# Designing a minibinder against a putative bacterial invasin/adhesin

The starting design is an 83-residue minibinder that rests a helix and a loop against a putative invasin/adhesin protein from Gammaproteobacteria. Structures and binding effects here all come from prediction, so read them as plausible guesses that nobody has measured.

Target: MLARSGKVTVKVTGNSSTAHVASFIADPSTIAATNSDLSTLKATVEDGSGNLIEGLTVYFALKSGSTTLTSLTAVTDQNGIATTSVKGAITGSVTVSTVTSKQ

Starting binder: QNFGLSDLDAVYLLVKFLKTKDMKPQSQTLLPPDKDENGVEYRRYKYRILDKNGKYINGYIRVKGDKIYFSFDGKNYEEIILQ

Structure prediction before any mutation:
Amino acid sequence: MLARSGKVTVKVTGNSSTAHVASFIADPSTIAATNSDLSTLKATVEDGSGNLIEGLTVYFALKSGSTTLTSLTAVTDQNGIATTSVKGAITGSVTVSTVTSKQ
Amino acid sequence: QNFGLSDLDAVYLLVKFLKTKDMKPQSQTLLPPDKDENGVEYRRYKYRILDKNGKYINGYIRVKGDKIYFSFDGKNYEEIILQ
């Protein structure tokens, strides 16, 4: 005879030990040299099987270009996306590199 | 062959260094490279840093070879020890 039931929820997440940046995009890819217009940079983090990973710190660094990177770190959201932006006052090309942390 | 610290290495070290001071780097601006007194080229960066009281201050990094130097005022630099 059953008197009470119990429930537990288990969250199954991506394997952070195989985490990598699977996609890194800028939108828009062109901005005016106003030092206020932003290009949004999105890094998508997946495990080795392609599962999106939330809660990982992603690092960003300027590789080339005379610009400002507005955040050096970001934590991946529920869609596995960590976001930063760039702006600049001087024309030219900007290259940004990124890497995710692992557990 | 080792060509010195990467740009990501510099960010990672700065994050760790400032964490020991209850500070966080918020933004990075890449500055034109320069040369020291002996003509040795170095890369340099300016940072907006959030201090432990919630105020924004400046920080500056020079990367020369495999060494990284930090300054709050852009004039007086001290080496950050890699760990």

The binder's first helix lies on the target's strands, with Leu8 against target residues Tyr59 to Ala61 and Ser97 to Val99. Binder Asp7, Val11 and Tyr12 add contacts nearby. The binder's stretch from Pro25 to Leu30 follows the target's loop from Thr68 to Leu72 and reaches across to its Leu62 and Ser64.

Each candidate makes one or more swaps in the binder and is compared with the reference, the best design up to that point.

1. Thr29Ile ranks higher than the starting design and becomes the reference. The threonine hydrogen-bonds to target Thr68, whereas isoleucine packs against it. Both side chains branch close to the backbone, so the gain plausibly comes from replacing a polar contact that competes with water with a nonpolar one.

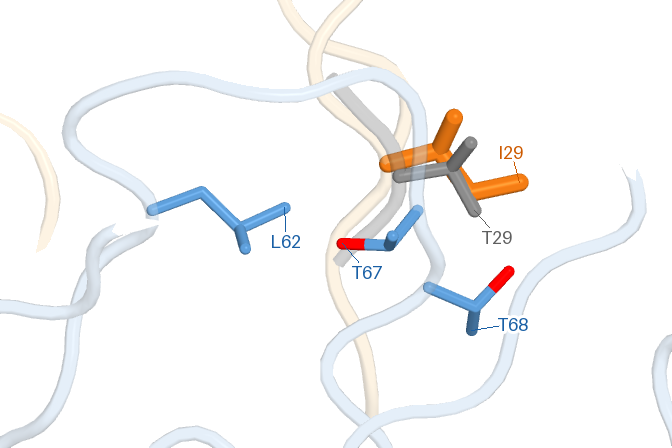
Thr29Ile beside target Leu62, Thr67 and Thr68, with the old side chain in gray, the new one in orange and target residues in blue. In every panel, a dashed line is a polar contact in that particular model; the description keeps to bonds found in a majority of the models.

2. Asp7Glu with Leu30Gln ranks lower. Asp7 packs on target Leu62, and the longer glutamate also reaches Ala61 and Lys63 and hydrogen-bonds to Ser97. Meanwhile, Gln30 only grazes the target's Leu62 and Ser64, where leucine sits snugly. That lost packing may outweigh the new contacts, though the two effects cannot be separated.

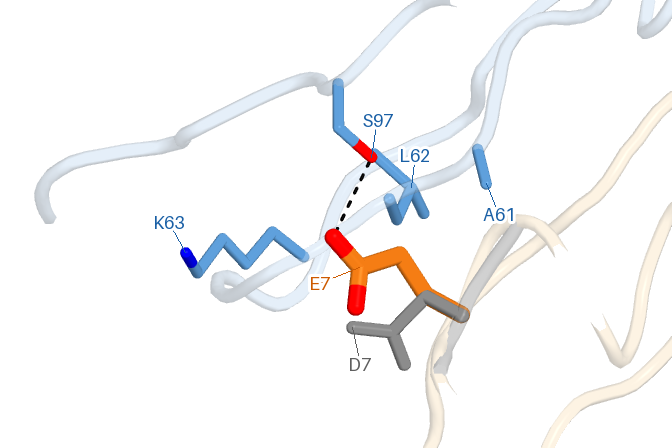
Asp7Glu with target Ala61, Leu62, Lys63 and Ser97.

3. Gln28Leu, Leu30Val and Tyr47His together rank far lower, with no reliable placement on the target. In the reference, Gln28 hydrogen-bonds to the backbone of target Leu62, which a leucine side chain cannot do. The other swaps shrink side chains that rest on target Leu62 and Leu72, so any of the three could contribute.

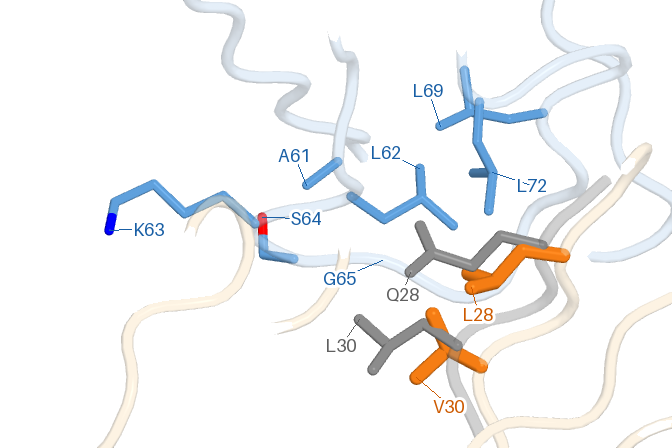
Gln28Leu and Leu30Val among target Ala61 to Gly65, Leu69 and Leu72.

4. Leu8Phe is predicted to be very harmful, leaving the binder's position uncertain. Leucine fits against two target strands, around Ala61 and Thr98. A rigid aromatic ring probably needs more room than this spot offers.

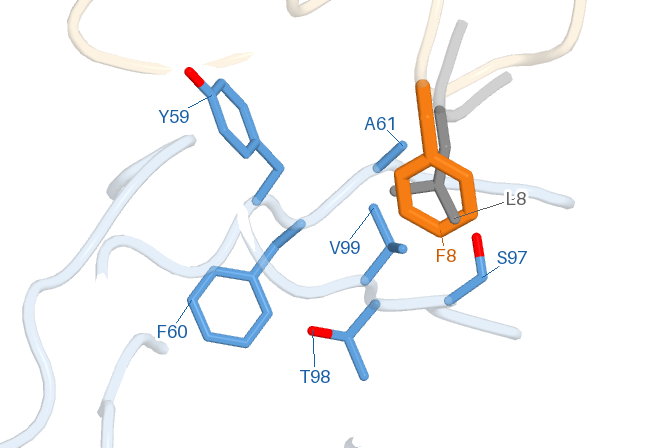
Leu8Phe facing target Tyr59 to Ala61 and Ser97 to Val99.

5. Combining Asp7Glu, Val11Phe and Gln28Trp ranks far lower and yields no dependable complex. Val11 normally touches target Ala61 and Leu72, and Gln28 lies against Leu62 and Leu72. Two large rings may crowd this shared surface, but no single swap can be blamed.

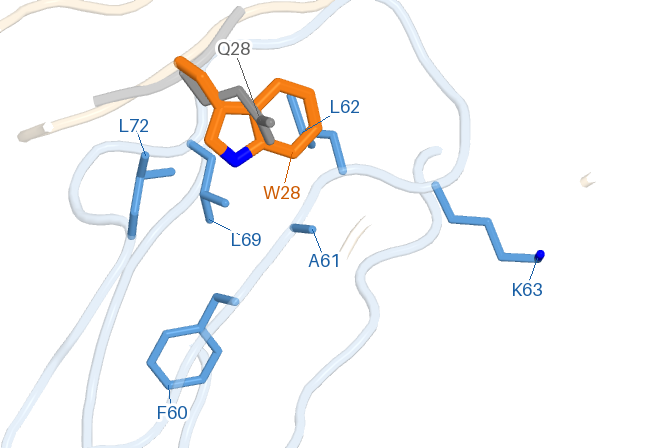
Gln28Trp laid onto the earlier design's pose, near target Phe60 to Lys63, Leu69 and Leu72.

6. Gln26Glu is predicted to be harmless, ranking about level, and the reference stays. Both residues make a backbone-to-backbone hydrogen bond with target Leu72. That bond does not use the side chain, which may be why the added charge matters little.

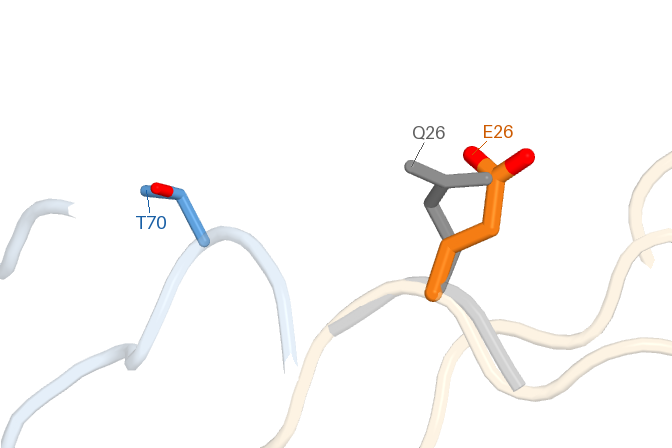
Gln26Glu next to target Thr70.

7. With Gln28Asn alone, the ranking falls steeply and the binder has no trustworthy pose. Asparagine keeps the amide but is one carbon shorter. Glutamine's length seems necessary to reach the backbone of target Leu62 while packing against Leu62 and Leu72.

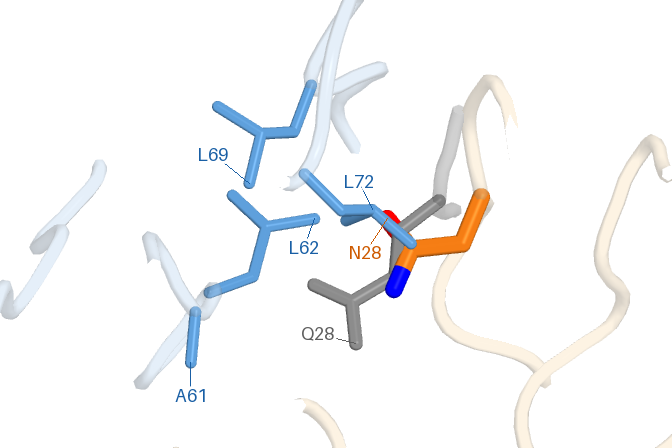
Gln28Asn with target Ala61, Leu62, Leu69 and Leu72.

8. Leu30Met ranks lower. Methionine keeps leucine's contacts with target Leu62 and Ser64 and adds Lys63, so the contacts alone do not explain the drop. Leucine's branched shape may simply fit better than a long, flexible chain, which would also be consistent with the glutamine result.

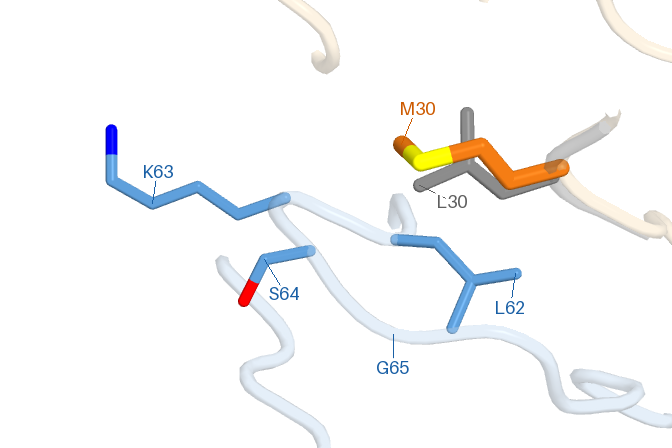
Leu30Met against target Leu62, Lys63, Ser64 and Gly65.

9. Gln26Glu, Ser27Asp and Tyr45Trp together rank higher, and all three enter the reference. Ser27 rests on target Thr70, while Asp27 packs on Thr68 and forms backbone hydrogen bonds with Leu69 and Thr70. Glu26 gives up its bond to target Leu72, and position 45 only brushes Leu62 with either ring. Binder Val15 also gains contact with target Thr73. Better pairing of the two backbones is a plausible explanation, but no one swap can take the credit.

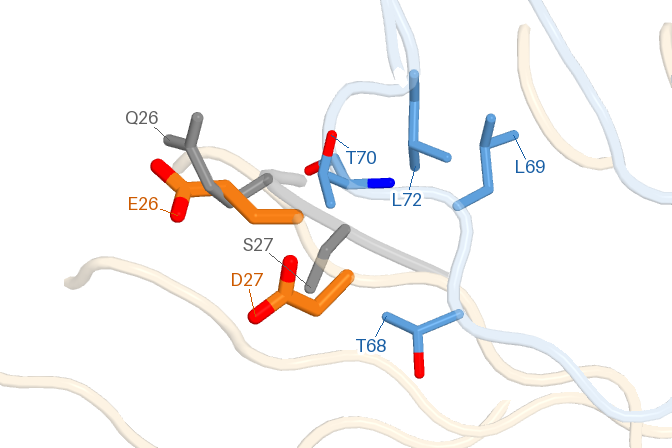
Ser27Asp and Gln26Glu along target Thr68, Leu69, Thr70 and Leu72.

10. Gly4Asp with Leu8Thr leaves the ranking essentially unchanged and is not kept. Position 4 has no steady hold on the target either way. Threonine retains the contacts with target Ser97 to Val99 but lets go of Tyr59 to Ala61. Binder Trp45 gains a hydrogen bond to the backbone of target Leu62, while binder Val15 loses Tyr59 and Thr73. These changes may roughly cancel.

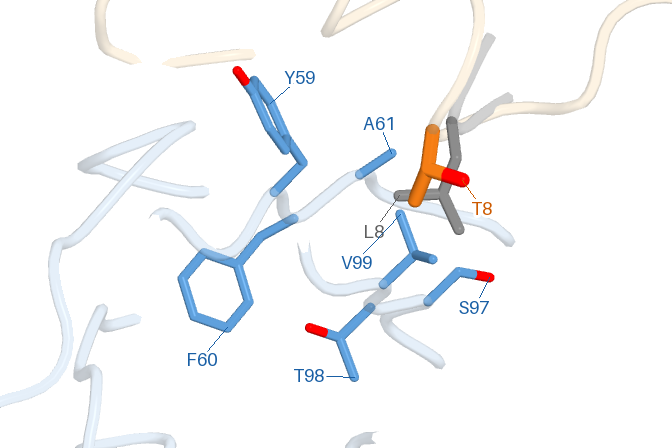
Leu8Thr with target Tyr59 to Ala61 and Ser97 to Val99.

11. Leu8Phe, now in the updated reference, again ranks far lower and has no credible placement. Leucine's contacts with the two target strands are the same as before, and so is the likely problem: this spot accepts a smaller residue but seems too tight for a ring.

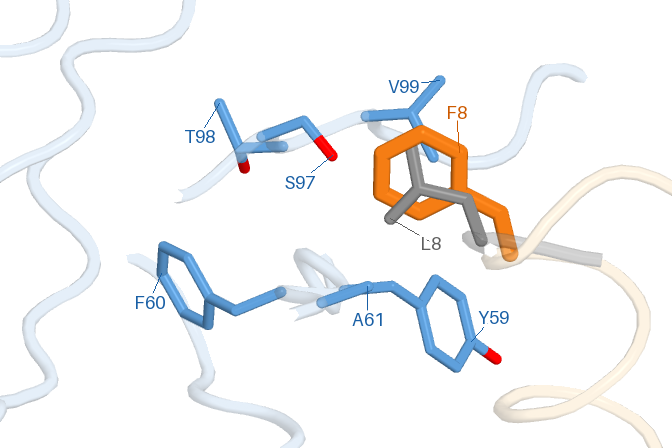
Leu8Phe beside target Tyr59 to Ala61 and Ser97 to Val99.

12. Glu37Asp makes no real difference to the ranking, so the reference stands. Neither residue in this binder loop keeps contact with the target, and the swap preserves the negative charge.

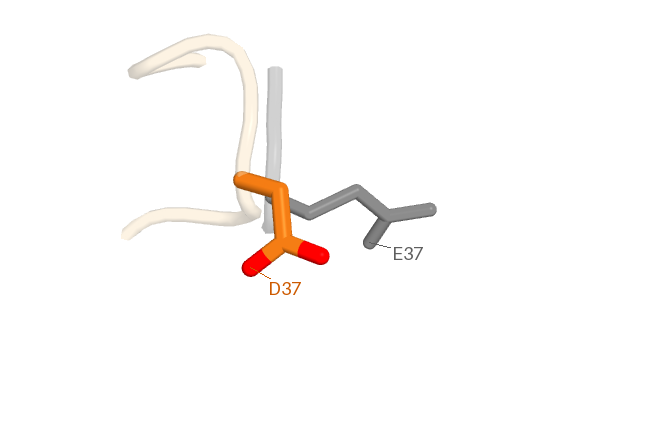
Glu37Asp, with no target residue close enough to be drawn.

13. The pair Asp27Pro and Glu41Lys is predicted to be very harmful, and no clear binding pose emerges. Asp27 pairs its backbone with target Leu69 and Thr70, whereas proline lacks a backbone NH and restricts the loop's shape. That makes it the likelier cause, since Glu41 has no lasting target contact, though the charge reversal could matter too.

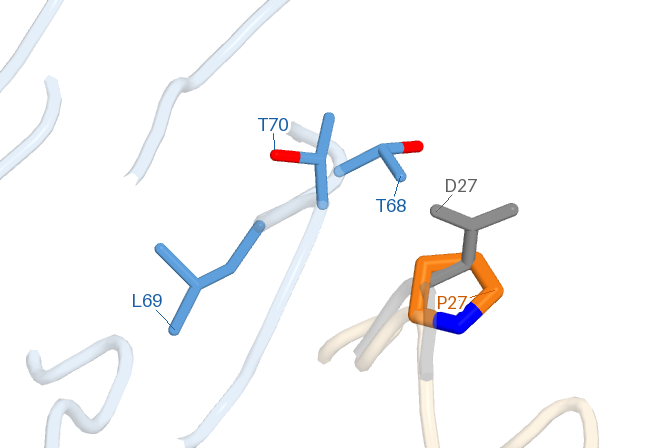
Asp27Pro beside target Thr68, Leu69 and Thr70.

14. Val15Tyr ranks far lower. Tyrosine touches the same target residues as valine, Tyr59 and Thr73, and binder Gln28 even gains packing on target Leu69. The contacts do not account for the loss, although the ring's bulk may strain the fit.

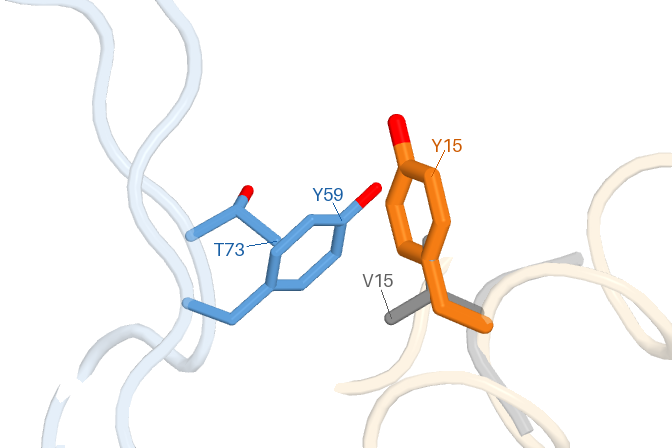
Val15Tyr against target Tyr59 and Thr73.

15. Leu8Thr with Ile61Thr is predicted to be helpful, and this candidate becomes the reference. As in candidate 10, Thr8 keeps only the target's Ser97 to Val99 strand, and binder Trp45 gains its hydrogen bond to the backbone of target Leu62. This time binder Val15 holds on to its contacts, which may explain the better result. Binder position 61 has no steady target contact before or after, so its share is unclear.

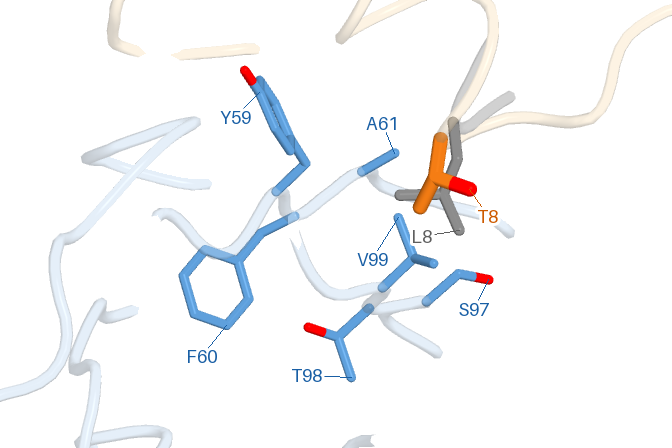
Leu8Thr near target Tyr59 to Ala61 and Ser97 to Val99.

16. Asp7Tyr, Asp9His and Arg43Gln together rank far lower, with no convincing complex. Arg43 hydrogen-bonds to the backbone of target Lys63, which the shorter glutamine may not reach. Asp7 only skims the target, so tyrosine adds bulk close to its surface, while Asp9 makes no steady contact. The cause could lie in any of these.

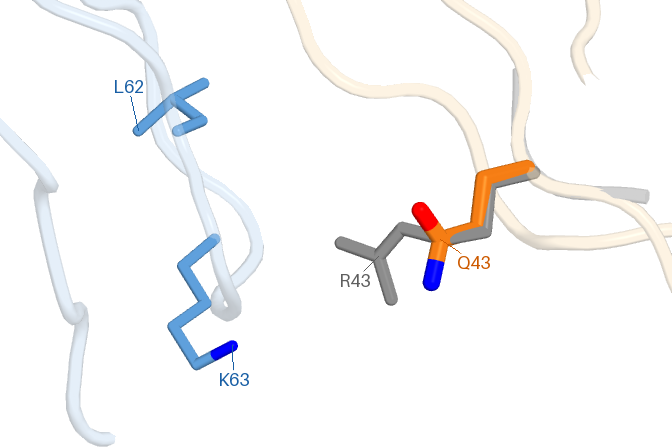
Arg43Gln laid onto the earlier design's pose, near target Leu62 and Lys63.

17. Val15Ala, Gln28Phe and Trp45Tyr drop the candidate far below the reference and leave its placement unresolved. Alanine offers less surface to target Tyr59 and Thr73, and the other swaps replace both side chains that hydrogen-bond to the backbone of target Leu62. Losing Gln28 might be enough, judging by candidate 7, but it is not isolated here.

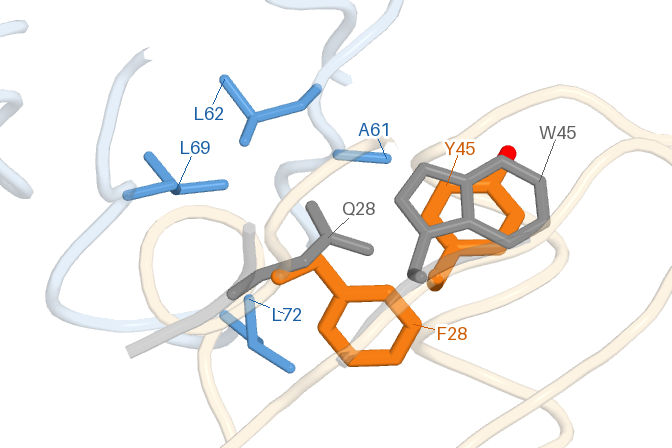
Gln28Phe and Trp45Tyr laid onto the earlier design's pose, with target Ala61, Leu62, Leu69 and Leu72.

The best design overall is candidate 15, which carries Leu8Thr, Gln26Glu, Ser27Asp, Thr29Ile, Tyr45Trp and Ile61Thr. It ranks far higher than the start, and its interface is predicted with confidence.

Final binder: QNFGLSDTDAVYLLVKFLKTKDMKPEDQILLPPDKDENGVEYRRWKYRILDKNGKYINGYTRVKGDKIYFSFDGKNYEEIILQ

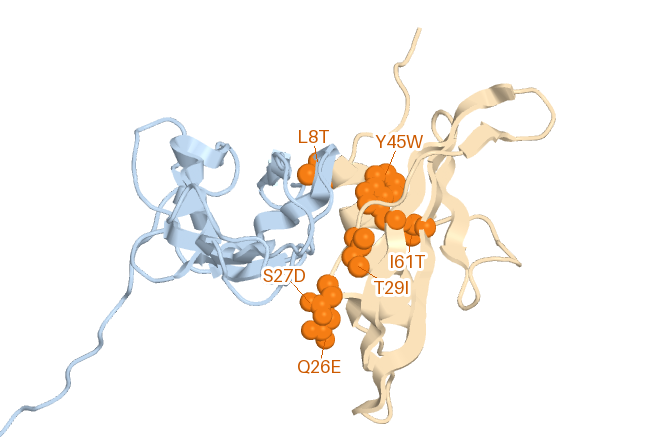
The final complex, with the target in pale blue, the binder in pale orange and side chains that differ from the start as orange spheres.

For this target, the predictions favor a binder that hydrogen-bonds to exposed backbone and packs closely around it. Binder Gln28 and Trp45 bond to the backbone of target Leu62, and Arg43 to that of Lys63, while the main chain of Asp27 and Gln28 pairs with the target's loop at Leu69 and Thr70. Glutamine at 28 has particularly clear support, since every candidate replacing it ranks far lower, even with asparagine alone.

Around those bonds, the predictions favor isoleucine at 29 on target Thr68 and leucine at 30 on target Leu62 and Ser64. Binder Pro25 and Tyr47 cover target Leu72. The helix does best with compact side chains: threonine or leucine at 8 against target Ser97 to Val99, and valines at 11 and 15, which join Tyr12 around target Tyr59. The predictions argue against aromatic rings at 8 and 15 and methionine at 30. Proline at 27 and a ring at 11 also look risky, though both appear only alongside other swaps.